User: A tryptophan, bulkiest of the amino acids, sits in a helical site on FliT, a flagellar protein from Betaproteobacteria. I have a 91-residue minibinder for that site.

Target: MSIQEHILDIYASISDKTGEMLEAAKSRDWDRLVALEQDCRVLIDCLKDTDAGPVPGVKFVQRKVALIRKALADDAEIRKFTEPWMNQLEAYLGSARREGRLQRAYETDHGG

Starting binder: QESEHEAEAEEESEDEEDEEIEEIYEMLRELYEKAKELYKRYASEAEEAEEESDDDDLLFAALERRSMWVKLVKDAKILFDLLAEKEKKKQ

Predicted starting complex, target first:
């Protein structure tokens, strides 16, 4: 396996795992989402340690860019499936805190 | 008096549970505020990086931000489930 083939395999793995992360986000499988993200960090470290070599040809650059753009597109989609959950959490926290405070104040006034 | 000591022990136990629940609410609130700040940086940095960076820099920056975002989502889910469980036990 050439160094360029090895490098492209790393980019492909990152792109594949990012797509798997999108499916995990759609399914709300947060444990799997975290595990896949950890895998991607390991792959990024491998890529940074391997990023030396000859001047790349046009086919190598084209394939690398395609893999990166796919990973970036899936990354943006992951945010679209996780942001609504964070917004719902904020609404819940605001409502629960107001209810808790009113209940506690009401009990204090009546008990004593 | 002995009755006052028993009532104080019961109130102390209930106060400790209420403090745990309030602490979890505060942790979730802080986590949400960090997530909001991270999201704002995401949008701004992604726009700037797209204009000035090569493809590797774009990928590395995006995945670093994603790693932080994913950890926040997981932690929020854990704390939310814990809070829901404790509120059920109080009922």
């Amino acid at each position: 396996m050439s160094i360029q083939e090895h490098i492209l395999d790393i980019y492909a793995s990152i792109s594949d795992k990012t797509g798997e992360m999108l499916e995990a986000a759609k399914s709300r499988d947060w444990d799997r989402l975290v595990a896949l993200e950890q895998d991607c960090r390991v792959l990024i470290d491998c890529l940074k340690d391997t990023d030396a070599g000859p001047v790349p040809g046009v086919k190598f650059v084209q394939r690398k860019v395609a893999l990166i753009r796919k990973a970036l597109a899936d990354d943006a989609e992951i945010r679209k499936f996780t942001e609504p959950w964070m917004n719902q959490l904020e609404a819940y926290l605001g409502s629960a805190r107001r209810e808790g405070r009113l209940q506690r104040a009401y009990e204090t006034d009546h008990g004593g | 008096q002995e009755s006052e000591h028993e009532a104080e022990a019961e109130e102390e136990s209930e106060d400790e549970e209420d403090e745990e629940i309030e602490e979890i609410y505060e942790m979730l609130r802080e986590l949400y505020e960090k997530a909001k700040e991270l999201y704002k940086r995401y949008a701004s940095e992604a726009e700037e990086a797209e204009e000035e960076s090569d493809d590797d820099d774009l990928l590395f920056a995006a995945l670093e931000r994603r790693s932080m975002w994913v950890k926040l989502v997981k932690d929020a889910k854990i704390l939310f489930d814990l809070l829901a469980e404790k509120e059920k036990k109080k009922q």

Model: Every structure and binding effect discussed here is computed rather than measured. Each round compares a mutation with the working design, the best binder so far.

User: Does R66Y, in the binder's second helix, make predicted binding more or less avid?

Model: Far less avid. Binder Arg66 forms a salt bridge with target Asp75, hydrogen-bonds to Thr18 and rests against Met21. The tyrosine variant has no reliable pose, but a rigid, neutral ring probably cannot replace that long, charged side chain.

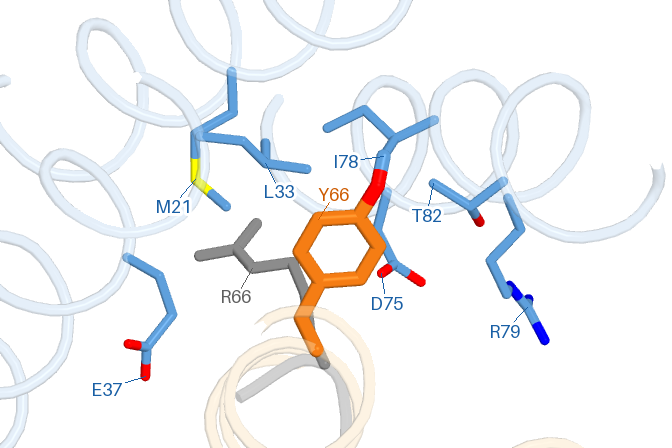
R66Y is shown with the old side chain gray, the new one orange and target residues blue, including Met21, Glu37 and Asp75. Only one of the repeated predictions is pictured each time, with dashes for its possible hydrogen bonds; the text counts only contacts that most of the models share.

User: Is E50Q, in the first helix, predicted to strengthen binding?

Model: No, it appears comparable. Binder Glu50 only grazes target Arg69, and glutamine finds no lasting partner. Binder Asp55 loses its salt bridge to that arginine at no evident cost.

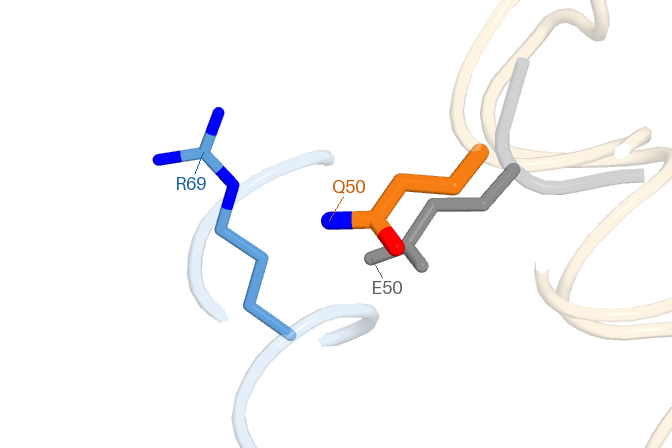
E50Q is shown beside target Arg69.

User: In the model, does S67N tighten or loosen the complex?

Model: Neither. This second-helix position trades a hydrogen bond with target Arg41 for one with Glu37, while binder Glu64 pairs with the arginine. Polar gains and losses may balance.

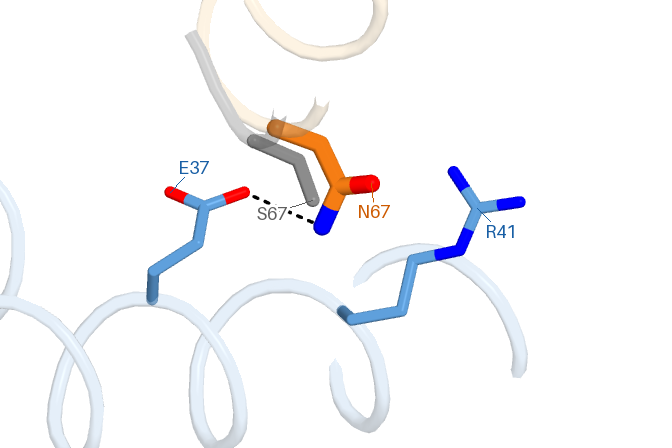
S67N is shown with target Glu37 and Arg41.

User: Is the L58G variant expected to bind more or less avidly?

Model: About equally. Binder Leu58, early in the second helix, merely brushes target Arg69 and Leu72, so glycine probably gives up little. The pose shifts, and binder Asp54 gains a salt bridge to target Arg69.

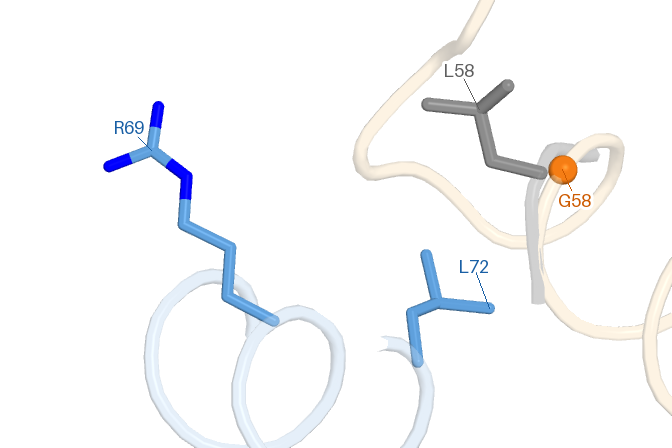
L58G is shown with target Arg69 and Leu72.

User: Does E22V give stronger predicted binding?

Model: No, it looks similar. Binder Glu22, in the first helix, forms a salt bridge with target Arg97, whereas valine just skims target Ala105. That charge pair seems dispensable, though a new hydrogen bond from binder Tyr32 to target Glu90 may compensate.

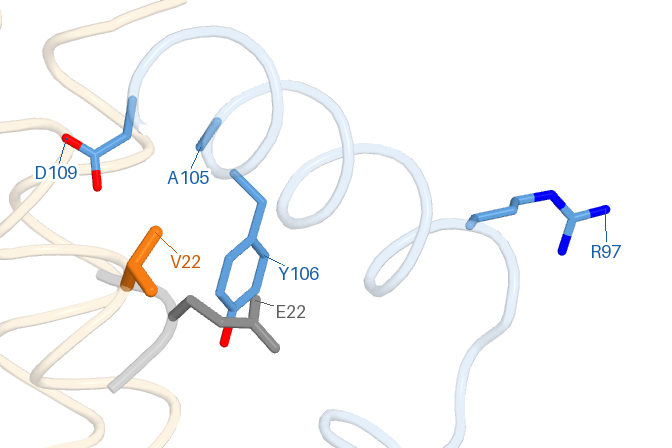
E22V is shown with target residues including Arg97 and Ala105.

User: Does E87V tighten or loosen the modelled complex?

Model: It is essentially unchanged. Near the end of the second helix, binder Glu87 hardly reaches target Tyr92, and valine makes no stable contact.

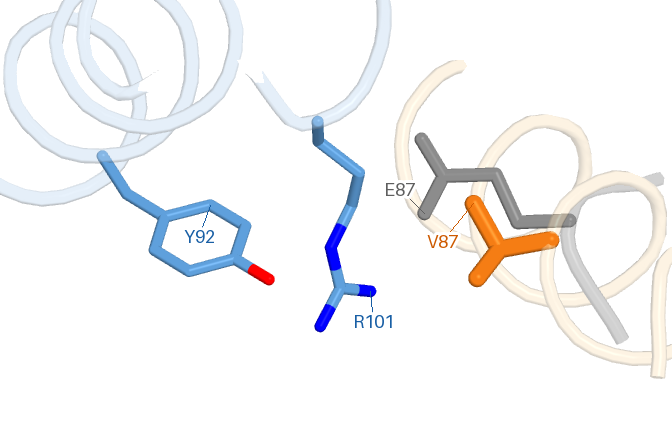
E87V is shown with target Tyr92 and Arg101.

User: Would Y25W bind more or less avidly in the model?

Model: About as avidly. Binder Tyr25, in the first helix, lies against target Leu93 and Arg97, while tryptophan covers Tyr92, Leu93 and Ala96. Either aromatic ring seems to suit this largely nonpolar patch.

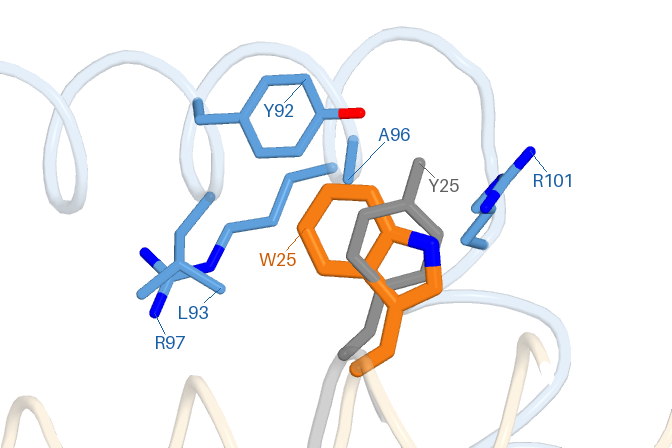
Y25W is shown with target residues including Tyr92, Leu93, Ala96 and Arg97.

User: Is the V70A variant predicted to bind more strongly?

Model: No, more weakly. Binder Val70, midway along the second helix, nestles against target Leu33, Val34 and Glu37. The alanine variant cannot be placed with confidence, but its lone methyl group plausibly leaves that space underfilled.

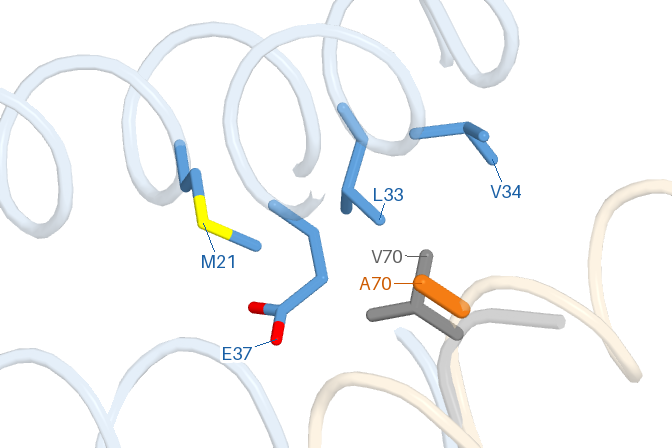
V70A is shown with target Met21, Leu33, Val34 and Glu37.

User: Is the computed complex tighter or looser with D18E?

Model: Neither, so the starting binder remains the working design. Its Asp18, in the first helix, has only a glancing contact with target Arg104, and the longer glutamate holds on to nothing.

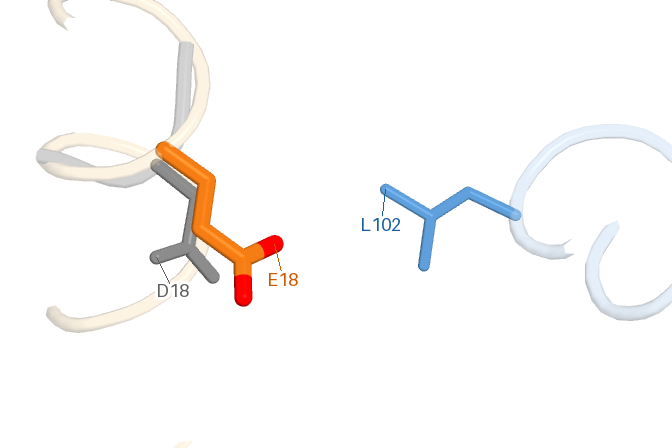
D18E is shown near target Leu102, with the old binder laid onto the new pose.

User: Does K77N make predicted binding more or less avid?

Model: More avid, and this becomes the working design. Binder Lys77, in the second helix, leans on target Trp30. Asparagine keeps that contact and adds a hydrogen bond to target Arg28, which may prefer a neutral amide to another positive charge. Binder Ala35 and Trp69 also gain contact with target Trp85, so some benefit may be indirect.

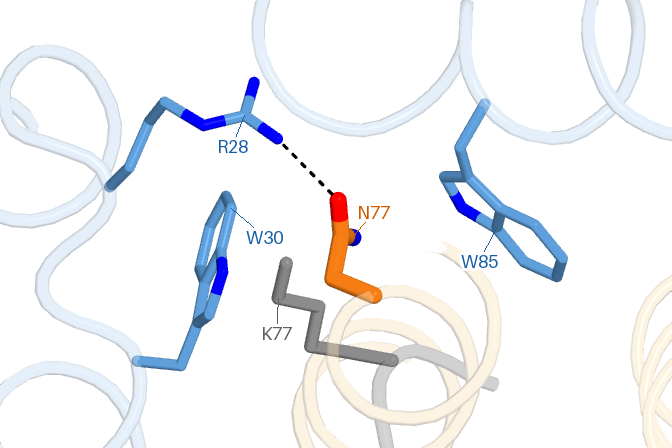
K77N is shown with target Arg28, Trp30 and Trp85.

User: On that background, is R65D predicted to strengthen binding?

Model: Yes, greatly, and it joins K77N in the working design. Binder Arg65, in the second helix, sits close to the likewise positive target Arg79. Aspartate makes no steady contact, so the gain probably comes from relieving repulsion. The first helix also engages further: binder Tyr42 hydrogen-bonds to target Asp75, and binder Ala49 meets target Leu72.

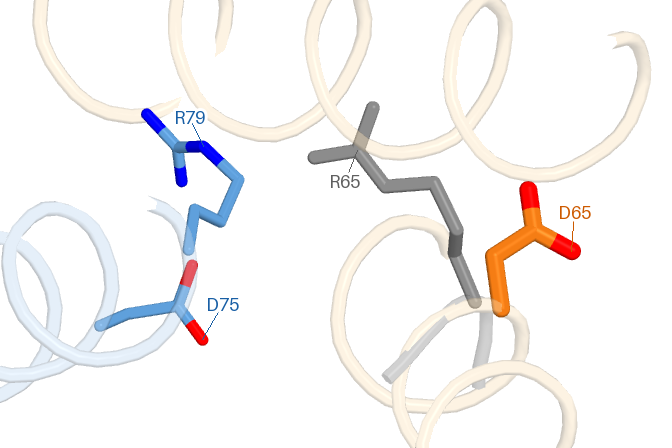
R65D is shown with target Asp75 and Arg79.

User: In the model, does Y39N tighten or loosen the complex?

Model: It loosens it considerably. Binder Tyr39, in the first helix, spreads across target Arg79, Glu83 and Met86, whereas asparagine reaches only Met86. The contact between binder Ala49 and target Leu72 also disappears. A small amide apparently cannot replace the ring's broad surface.

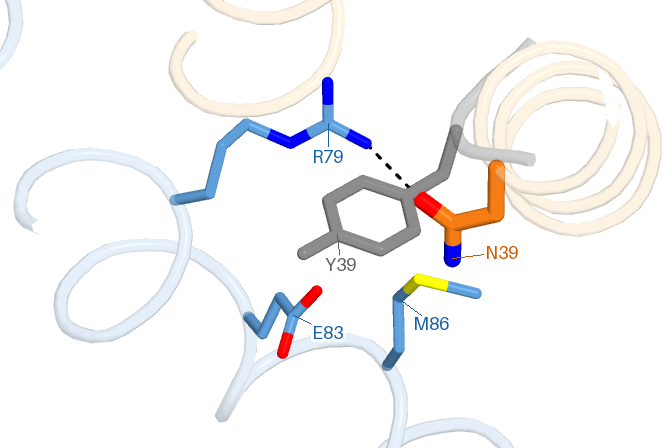
Y39N is shown with target Arg79, Glu83 and Met86.

User: Should we expect E11Q to bind more or less avidly?

Model: About equally, by prediction. Neither glutamate nor glutamine engages the target from this early part of the first helix, so the charge seems to matter little.

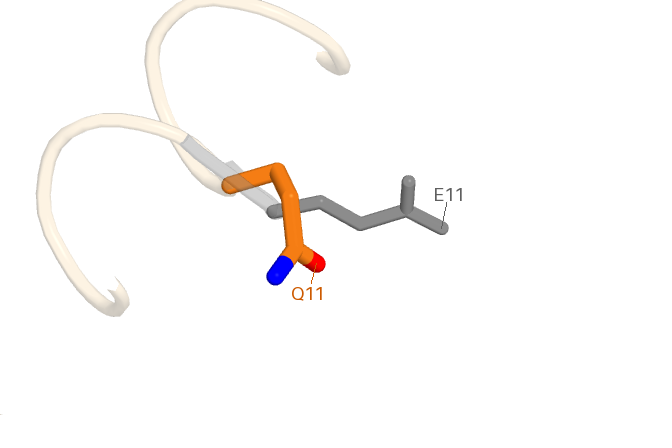
E11Q is shown with the old binder laid onto the new pose and no target residue close enough to draw.

User: Is the V73F variant predicted to bind more strongly?

Model: No, far more weakly. Binder Val73, in the second helix, fits against target Trp30 and Trp85. Phenylalanine touches both too, but binder Ala35 parts from target Trp85, binder Tyr39 leaves target Arg79, and binder Tyr42 loses its hydrogen bond to target Asp75. Despite gains elsewhere, the larger ring may pry that part of the first helix away.

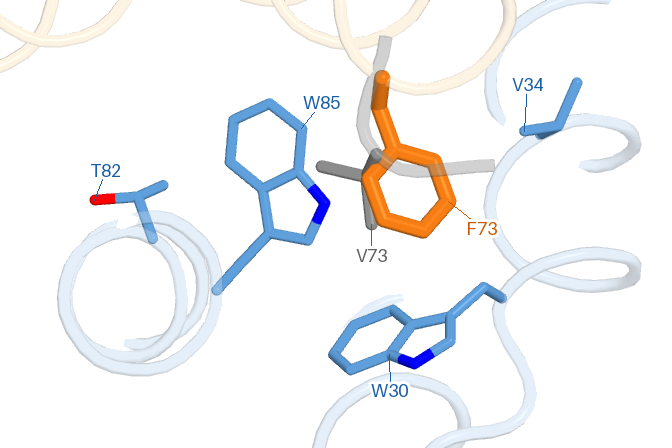
V73F is shown with target Trp30, Val34, Thr82 and Trp85.

User: Does E26D tighten or loosen the computed complex?

Model: Neither. Binder Glu26, in the first helix, pairs with target Arg97 in the starting complex but has no stable partner in the working design. The shorter aspartate has none either.

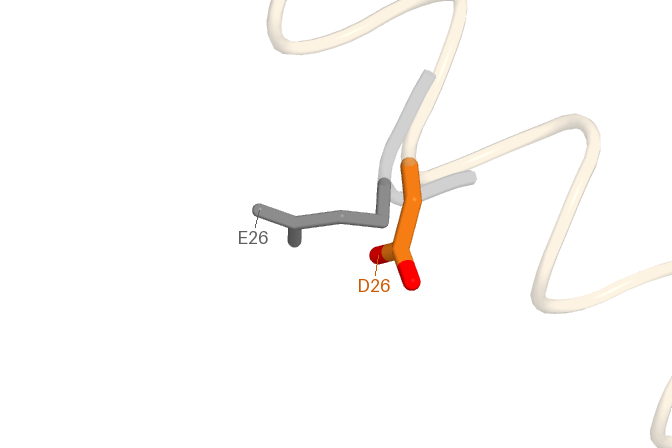
E26D is shown with no target residue near enough to draw.

User: Is modelled binding more or less avid with D15E?

Model: Much the same. Neither acid makes lasting contact from this first-helix position. Binder Tyr32 loses its hydrogen bond to target Glu90 without apparent penalty.

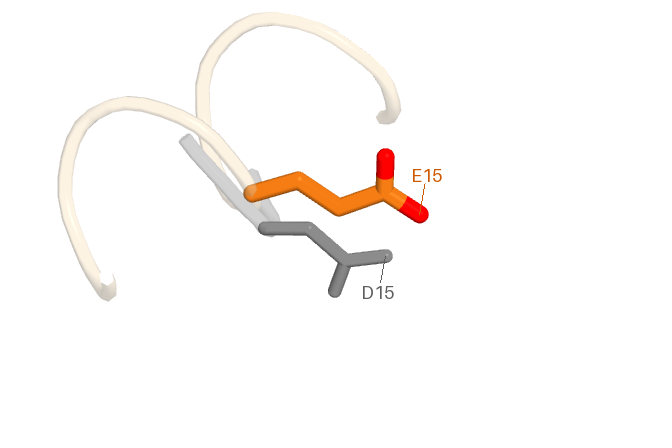
D15E is shown with the old binder laid onto the new pose and no target residue in drawing range.

User: Which design comes out best overall?

Model: The one carrying K77N and R65D, which has a confidently modelled interface and is predicted to bind far better than the start.

Final binder: QESEHEAEAEEESEDEEDEEIEEIYEMLRELYEKAKELYKRYASEAEEAEEESDDDDLLFAALEDRSMWVKLVKDANILFDLLAEKEKKKQ

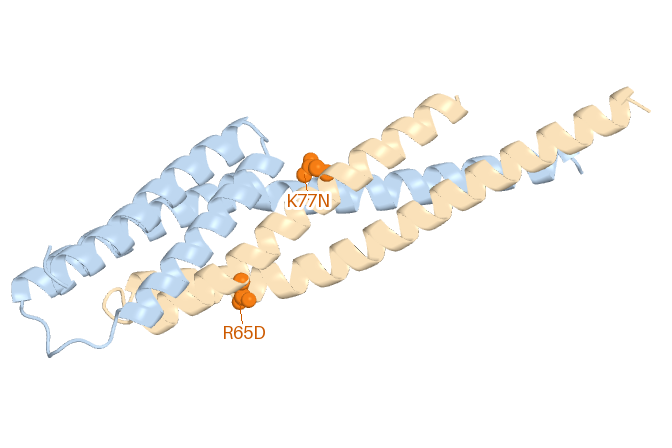
The whole final complex is shown with the target pale blue, the binder pale orange and the side chains that differ from the start as orange spheres.

User: What does this target want from a binder?

Model: The predictions favor arginine at binder position 66, reaching target Thr18, Glu37 and Asp75, and a broad ring at 39, lying across target Arg79, Glu83 and Met86. They favor valine at binder position 70, against target Leu33 and Val34, and at 73, against target Trp30 and Trp85. Asparagine is preferred to lysine at binder position 77, as is aspartate to arginine at 65. Each preference rests on a single substitution.

Binder Phe60 and Trp69 also line the modelled interface, though their importance is untested, and position 25 accepts tyrosine or tryptophan. The predictions argue against replacing binder Arg66 with a neutral ring, shrinking positions 39 or 70, enlarging 73, or placing positive charge beside target Arg79.